# Nanobody variants against MJ0742

The target is MJ0742, an uncharacterized protein from Methanocaldococcus jannaschii: MKNEVFFGEGMKVVKEKYPDLYDIIVKLNDTVFTGKTLDYKTQKLIAIGIVASRCDEVAIEKQMKSAMKELGITKEEIADVLRVVLLTSGMPAFTKAMKILEKL

The starting nanobody is: EVQLVESGGGLVQPGGSLRLSCAASGFTSSNFLLGWFRQAPGQEREFVAWIDWRRGSTYYSDSAKGRFTISRDNAKNTVYLQMNSLKPEDTGVYFCAKNYGFLIFGDGLYSWGQGTQVTVSS

In silico complex, binder last:
């Protein structure tokens, strides 16, 4: 097993064909998600809001699952994030994300 | 380059205890999650525990909560997993992991050690 447990197929191609860019992307992620003030849990909640606003159902499910399983984030905490998505990104984004959340 | 080396696995009877160690090196910051996943034969790797290296906050899977304790020794760059009340279903290869975060589209980024075998059988 490599270090790509949650990599999508696109990032595998980047690692194989553009290893210098891959290394930069890994460092960027490490820098961003180790935040100076906000903890990893808080940054995960922000990321859930962003993927929900983009209506990316695959990313929504992946983000919600890992948040709940690895960080103890509750469905209620995620629903609070989705309330902001409703206000800022509209009903379609909200209802798609809520339906995914309900099934988890 | 991040390197993670696990040790402390072995054979233990149900109800027993083991303490796993993970010696870590190659970090560029102190603000990351370090922890453990495990993999039973034929199964996917499953999360066990994280510790926020800087803050000391801990996170546990439902199966680990109450039985396992993750801790760290900053001076030795080592994370520990104390496993108590072991059950046969805890059998598997235990991997030390560093969380690099995730791509915004949901993919996680982890570094992994080579794993240490834990076997719980009577």

The site is largely helical. The nanobody's CDR3 loop spans target Phe7, Asp30, Tyr40 and Lys62, while CDR1 sits by target Thr34 and CDR2 reaches target Thr37 and Glu70. Residues are numbered sequentially along each chain, without an antibody scheme.

Every structure and outcome here is a prediction, with no affinity measurement behind it. Each mutant is made from, and compared with, the best design so far, called the template.

## 1. Y100H, F105D and L109I

Binder Tyr100 rests on target Val26 and Asp30, Phe105 on target Arg54, and Leu109 on target Phe7 and Asn29. What happens when all three change?

The mutant is predicted to stabilize the complex and becomes the template. His100 keeps the old packing and adds a hydrogen bond to target Asp30, Asp105 grazes the surface around target Lys62, and Ile109 meets target Val5 and Asn29. Better polar matching may help, though this comparison cannot divide the credit.

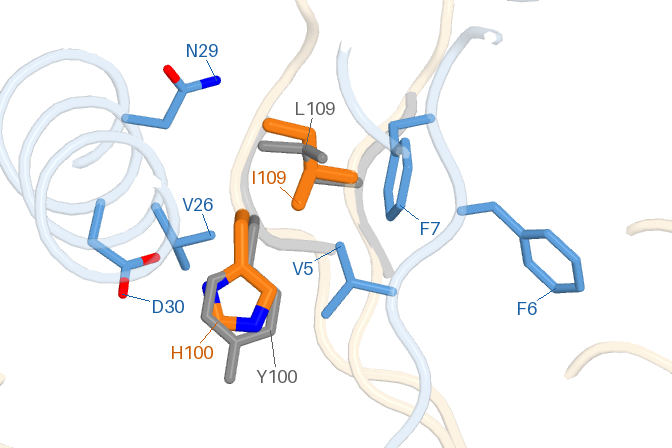
Y100H and L109I near target Val5, Phe7, Val26, Asn29 and Asp30, with old side chains gray, new ones orange and target residues blue. Each close-up shows one of several predicted models, with close polar atoms joined by dashes; the description keeps to bonds found in a majority of the models.

## 2. Y59N

In CDR2, Tyr59 lies against target Leu71. How does a small amide compare?

It is predicted to destabilize the complex, so the template stands. Asn59 hydrogen-bonds to the Leu71 backbone, but binder Trp50 loses its bond to target Glu70. The ring's packing is probably worth more than the new bond.

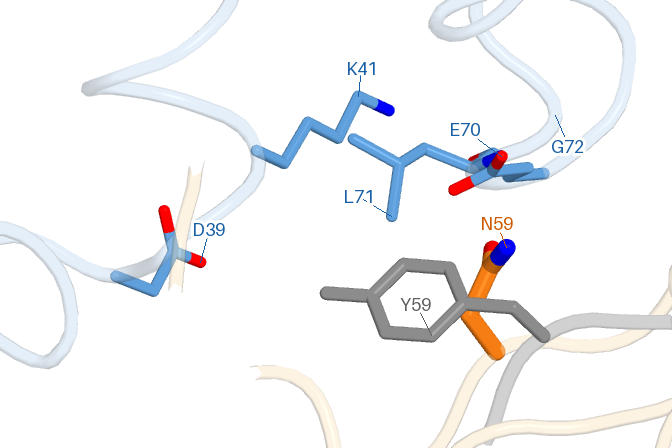
Y59N near target Lys41, Glu70 and Leu71.

## 3. R55L

Arg55, also in CDR2, hydrogen-bonds to the backbone of target Thr37 and leans on target Asp39. What does leucine do here?

This replacement is predicted to destabilize the complex. Leu55 only brushes Asp39, and its side chain cannot donate hydrogen bonds, which likely makes it a poor partner for this polar loop.

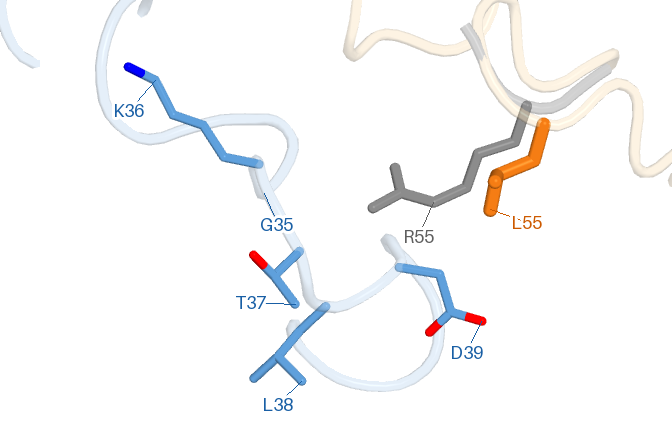
R55L beside the target loop from Gly35 to Asp39.

## 4. D105F

Binder Asp105 makes only light contact with target Gly8, Val58, Ala59 and Lys62. What if phenylalanine returns?

The reversal is predicted to destabilize the complex, and aspartate stays. Phe105 packs against target Ile50, Val51 and Arg54, but binder Phe102 loses contact with target Asn29 and Phe33. Seating one ring may pull another out of place.

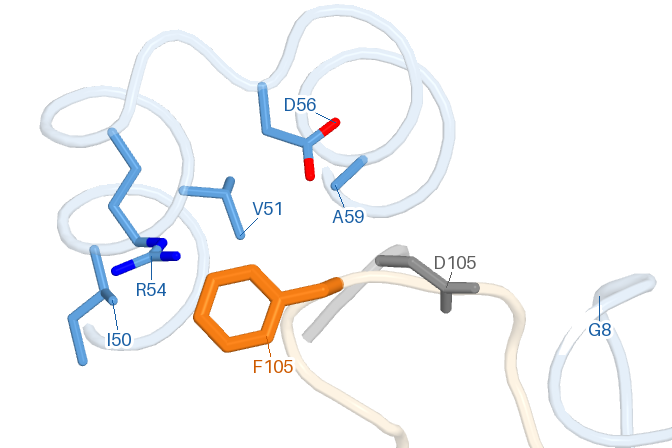
D105F near target Ile50, Val51, Arg54 and Ala59.

## 5. W50G and D107M

Binder Trp50 hydrogen-bonds to target Glu70. Binder Asp107 touches target Phe7, bonds to the Gly8 backbone and forms a salt bridge with Lys62. How do glycine and methionine fare?

They are predicted to destabilize the complex greatly and are dropped. The mutant cannot be placed reliably on the target, so blaming the lost polar anchors remains an inference.

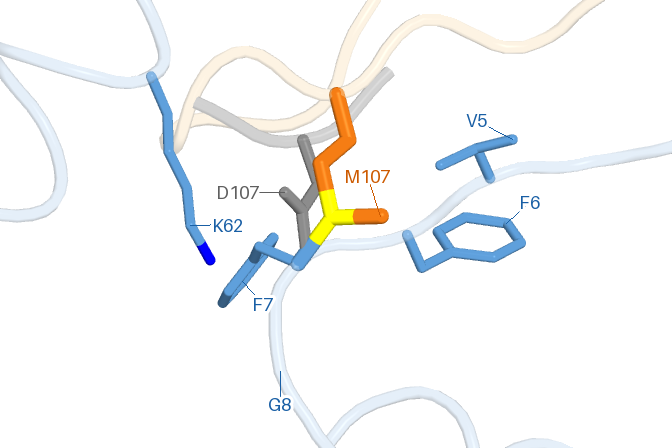
D107M near target Phe7, Gly8 and Lys62.

## 6. S29N

Ser29 in CDR1 has no lasting contact with the target. Does asparagine change anything?

The predicted stability of the complex is about the same, and the template keeps serine. The new side chain finds no steady partner either, which probably explains the result.

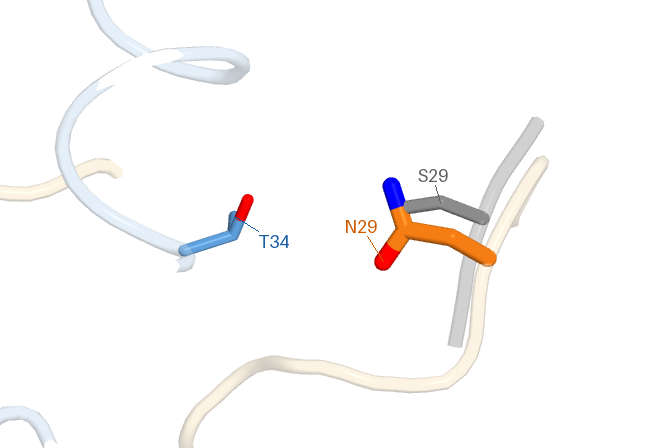
S29N near target Thr34.

## 7. H100S, G101L and F102Y

In CDR3, His100 engages target Val26 and Asp30, and Gly101 skims target Asn29, Phe33 and Tyr40. Phe102 nestles among target Phe33, Tyr40, Lys44, Ala47 and Gln63. What follows from rewriting this stretch?

A large destabilization of the complex is predicted. The binder shifts: Ser100 hardly reaches Asp30, Leu101 presses on Phe33 and Tyr40, and Tyr102 leaves those rings and hydrogen-bonds to Lys44 and Gln63. Added bulk and a hydroxyl may disrupt a close fit, but no single replacement can be blamed.

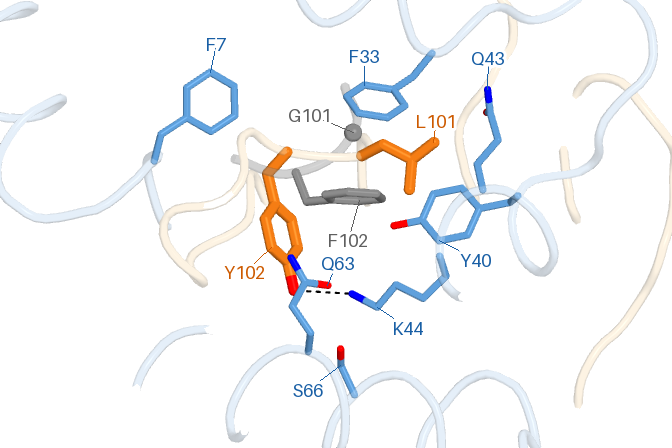
F102Y and G101L among target Phe7, Phe33, Tyr40, Lys44 and Gln63.

## 8. G101Y and D105S

Binder Gly101 sits lightly by target Phe33 and Tyr40, and Asp105 by target Lys62. What comes of tyrosine and serine here?

This pair is predicted to destabilize the complex severely, and no dependable binding arrangement emerges. There may be no room for a ring at 101, although the lost charge at 105 could also matter.

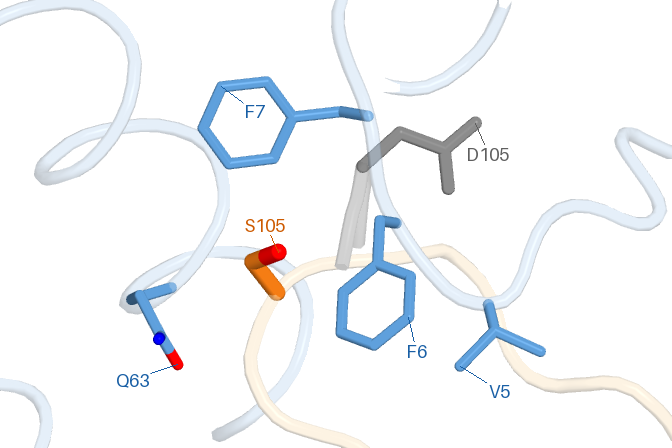
D105S near target Val5, Phe6, Phe7 and Gln63, with the old binder laid onto the new pose.

## 9. N31G and G108P

Asn31 in CDR1 now just grazes target Thr34, Gly35 and Lys36, as Gly108 in CDR3 does target Phe6 and Phe7. Which way do these replacements tip the balance?

Together they are predicted to stabilize the complex, and both enter the template. Gly31 brushes target Phe33 and Thr34, while Pro108 has no steady partner. The contacts do not explain the gain; proline might help by stiffening CDR3.

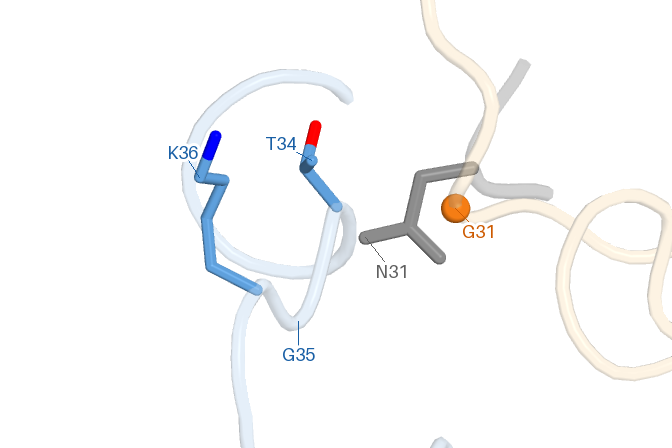
N31G near target Thr34, Gly35 and Lys36.

## 10. R55F, G101S and S111Q

Binder Arg55 bonds to the backbone of target Gly35 and Thr37. Gly101 lies lightly by target Tyr40, and Ser111 by target Asn3 and Glu4. How does this combination do?

It is predicted to destabilize the complex greatly. Phe55 lies along the target loop, Ser101 hydrogen-bonds to Tyr40, and Gln111 skims Asn3. Binder His100 and Phe102 both lose contacts, so a disturbed CDR3 may compound the loss of arginine's bonds.

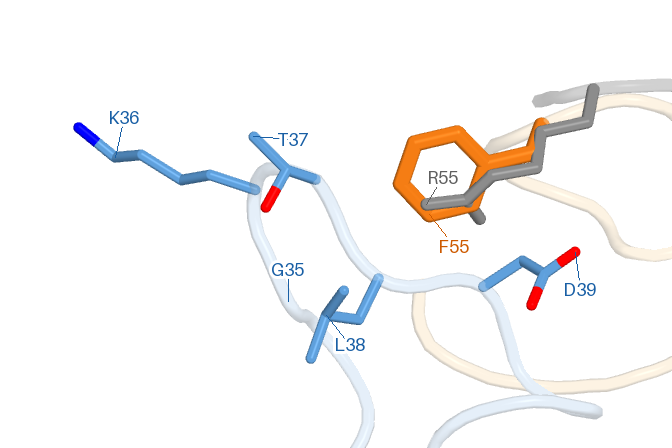
R55F beside the target loop from Gly35 to Asp39.

## 11. G31V

Binder Gly31 scarcely meets target Phe33 and Thr34. What does a branched side chain do?

Valine is predicted to stabilize the complex and is carried forward. It only grazes Thr34, so contacts offer little explanation. Perhaps it restricts CDR1 to a suitable shape.

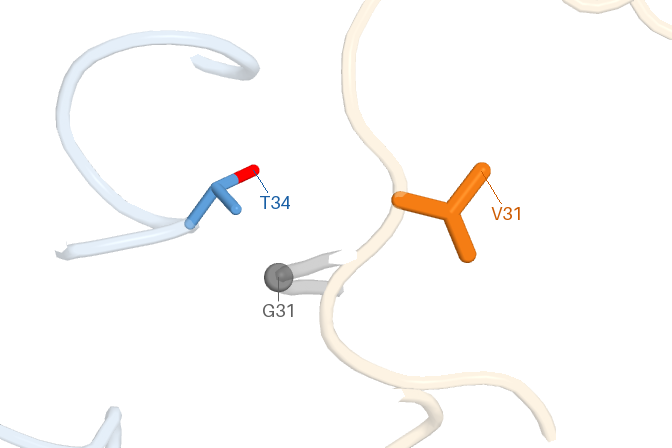
G31V near target Thr34, with the old binder laid onto the new pose.

## 12. D107M

Binder Asp107 rests on target Phe7 and pairs with target Lys62. What does methionine do on its own?

The mutant is predicted to destabilize the complex. Met107 packs against target Phe6, Phe7 and Met11, but this hydrophobic contact apparently cannot repay the lost salt bridge.

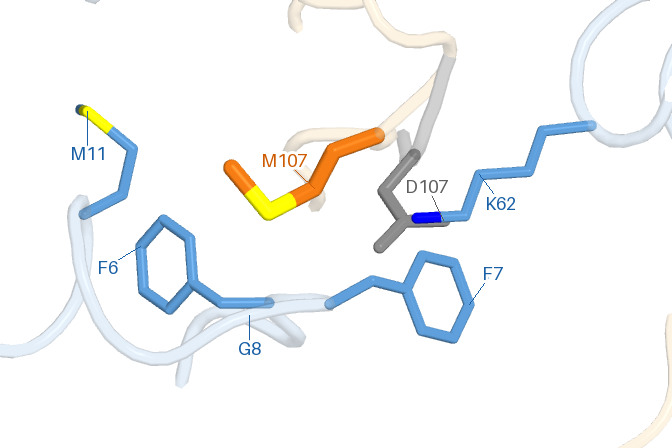
D107M among target Phe6, Phe7, Met11 and Lys62.

## 13. F32G, L103F and D105F

Binder Phe32 lies against target Phe33, Thr34 and Tyr40, Leu103 against target Phe7 and Met11, and Asp105 loosely by target Lys62. What if CDR1 gives up a ring and CDR3 takes on two?

The exchange is predicted to destabilize the complex. Gly32 keeps only faint contact with Thr34, Phe103 additionally reaches target Ile25, and Phe105 touches little. Losing Phe32's packing is a plausible cause, but D105F is also unfavorable alone in mutant 4.

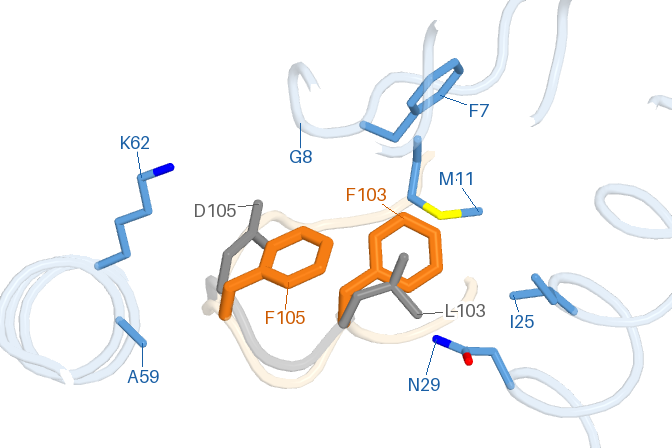
L103F and D105F near target Phe7, Met11, Ile25 and Lys62.

## 14. V31Y and D105E

Binder Val31 brushes target Thr34, and Asp105 the patch around target Ala59 and Lys62. How do larger side chains compare?

They are predicted to destabilize the complex. Tyr31 finds no lasting partner, and Glu105 keeps its charge but still makes only light contact. The contacts give no clear reason, though either position may prefer a compact residue.

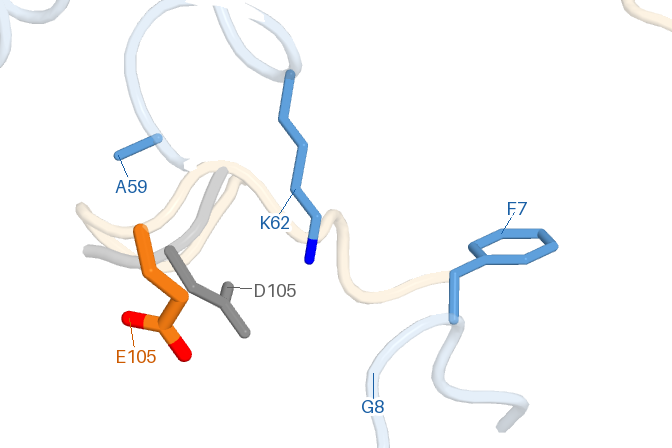
D105E near target Gly8, Ala59 and Lys62.

## 15. R54N

The binder's Arg54, in CDR2, hydrogen-bonds to the backbone of target Gly35. What happens with a shorter, neutral donor?

A slight destabilization of the complex is predicted, so arginine stays. Asn54 merely skims target Thr34 and is probably too short to keep the bond.

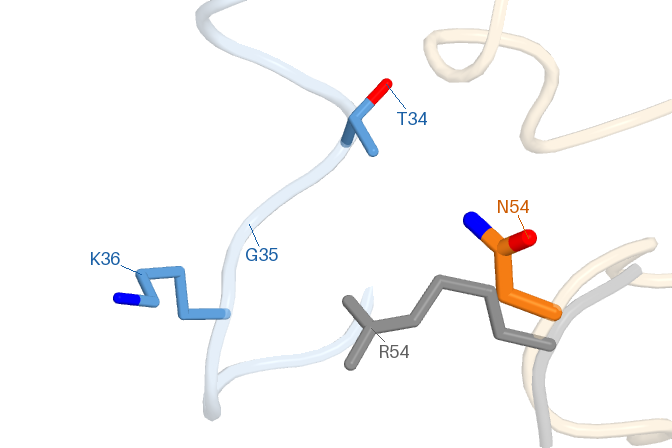
R54N near target Thr34, Gly35 and Lys36.

## 16. S111Y

Ser111, at the end of CDR3, lightly touches target Glu4. What does tyrosine make of this position?

It is predicted to destabilize the complex slightly. Tyr111 settles against target Asn3 and Val5, but the salt bridge from binder Asp107 to target Lys62 disappears, which may outweigh the new packing.

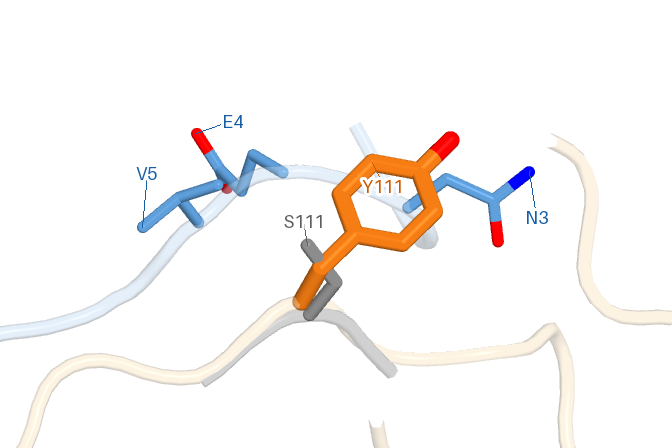
S111Y beside target Asn3, Glu4 and Val5.

## 17. G106L and D107F

Binder Gly106 grazes target Lys62 and Gln63, while Asp107 pairs with that lysine. What if both become hydrophobic?

The mutant is predicted to destabilize the complex by a wide margin. Leu106 meets target Val51, Ala59 and Gln63, and Phe107 meets target Phe7, Gly8 and Lys62. The lysine loses its charged partner, and replacing glycine may also strain the loop.

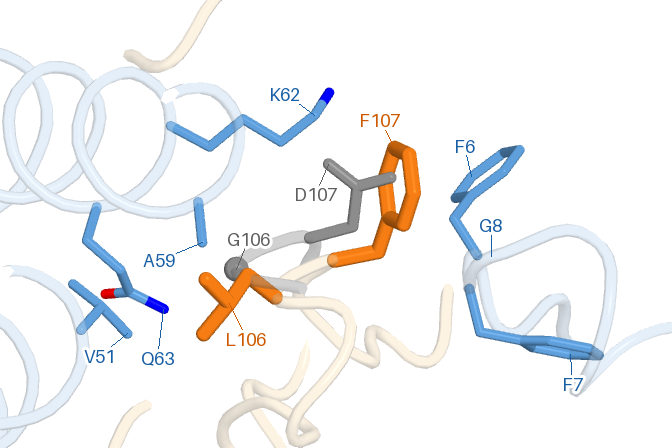
D107F and G106L among target Phe7, Val51, Ala59, Lys62 and Gln63.

## 18. D107V and Y110K

Binder Asp107 forms its salt bridge with target Lys62, and Tyr110 hydrogen-bonds to target Glu70. What results from removing one charge and adding another?

These replacements are predicted to destabilize the complex. Val107 rests on target Phe7 and Gly8, and Lys110 forms a salt bridge with Glu70. The new ion pair seemingly does not make up for what is removed.

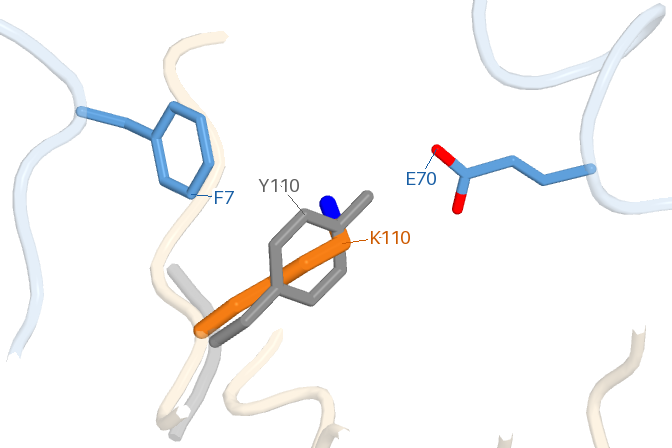
Y110K near target Phe7 and Glu70.

## What the target asks of a binder

The best design is mutant 11, which differs from the start by N31V, Y100H, F105D, G108P and L109I. It is predicted to form a far more stable complex than the starting nanobody, and its interface is modelled with confidence.

Its sequence is: EVQLVESGGGLVQPGGSLRLSCAASGFTSSVFLLGWFRQAPGQEREFVAWIDWRRGSTYYSDSAKGRFTISRDNAKNTVYLQMNSLKPEDTGVYFCAKNHGFLIDGDPIYSWGQGTQVTVSS

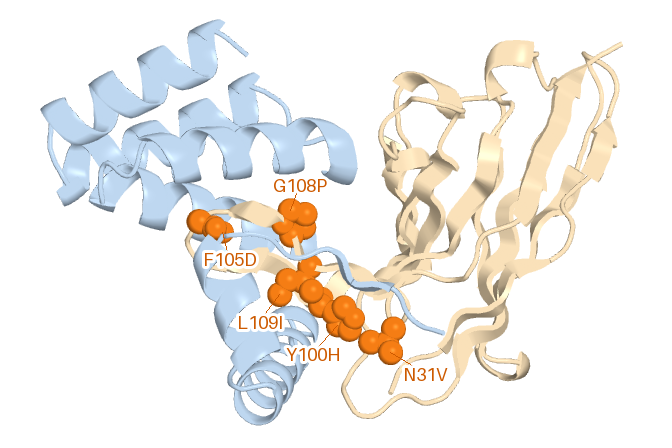
The whole final complex, with the target pale blue, the binder pale orange and side chains that differ from the start as orange spheres.

The predictions favor a hydrophobic center, with binder Phe32 and Phe102 against target Phe33 and Tyr40, and binder Leu103 against target Phe7 and Met11. Glycine is the safest choice at binder position 101, although its alternatives appear only alongside other replacements.

Around that center, they favor matched polar partners: an acid at 107 for target Lys62, Lys98 and His100 for target Asp30, and the donors Trp50 and Tyr110 for target Glu70. In CDR2, arginines at 54 and 55 suit the target's loop backbone, and an aromatic ring at 59 suits target Leu71. Where the binder touches little, the preferred residues are compact: Val31, Asp105 and perhaps Pro108.

The predictions argue against trading polar anchors for hydrophobic bulk or crowding CDR3. A new contact needs to be weighed against whatever it displaces elsewhere.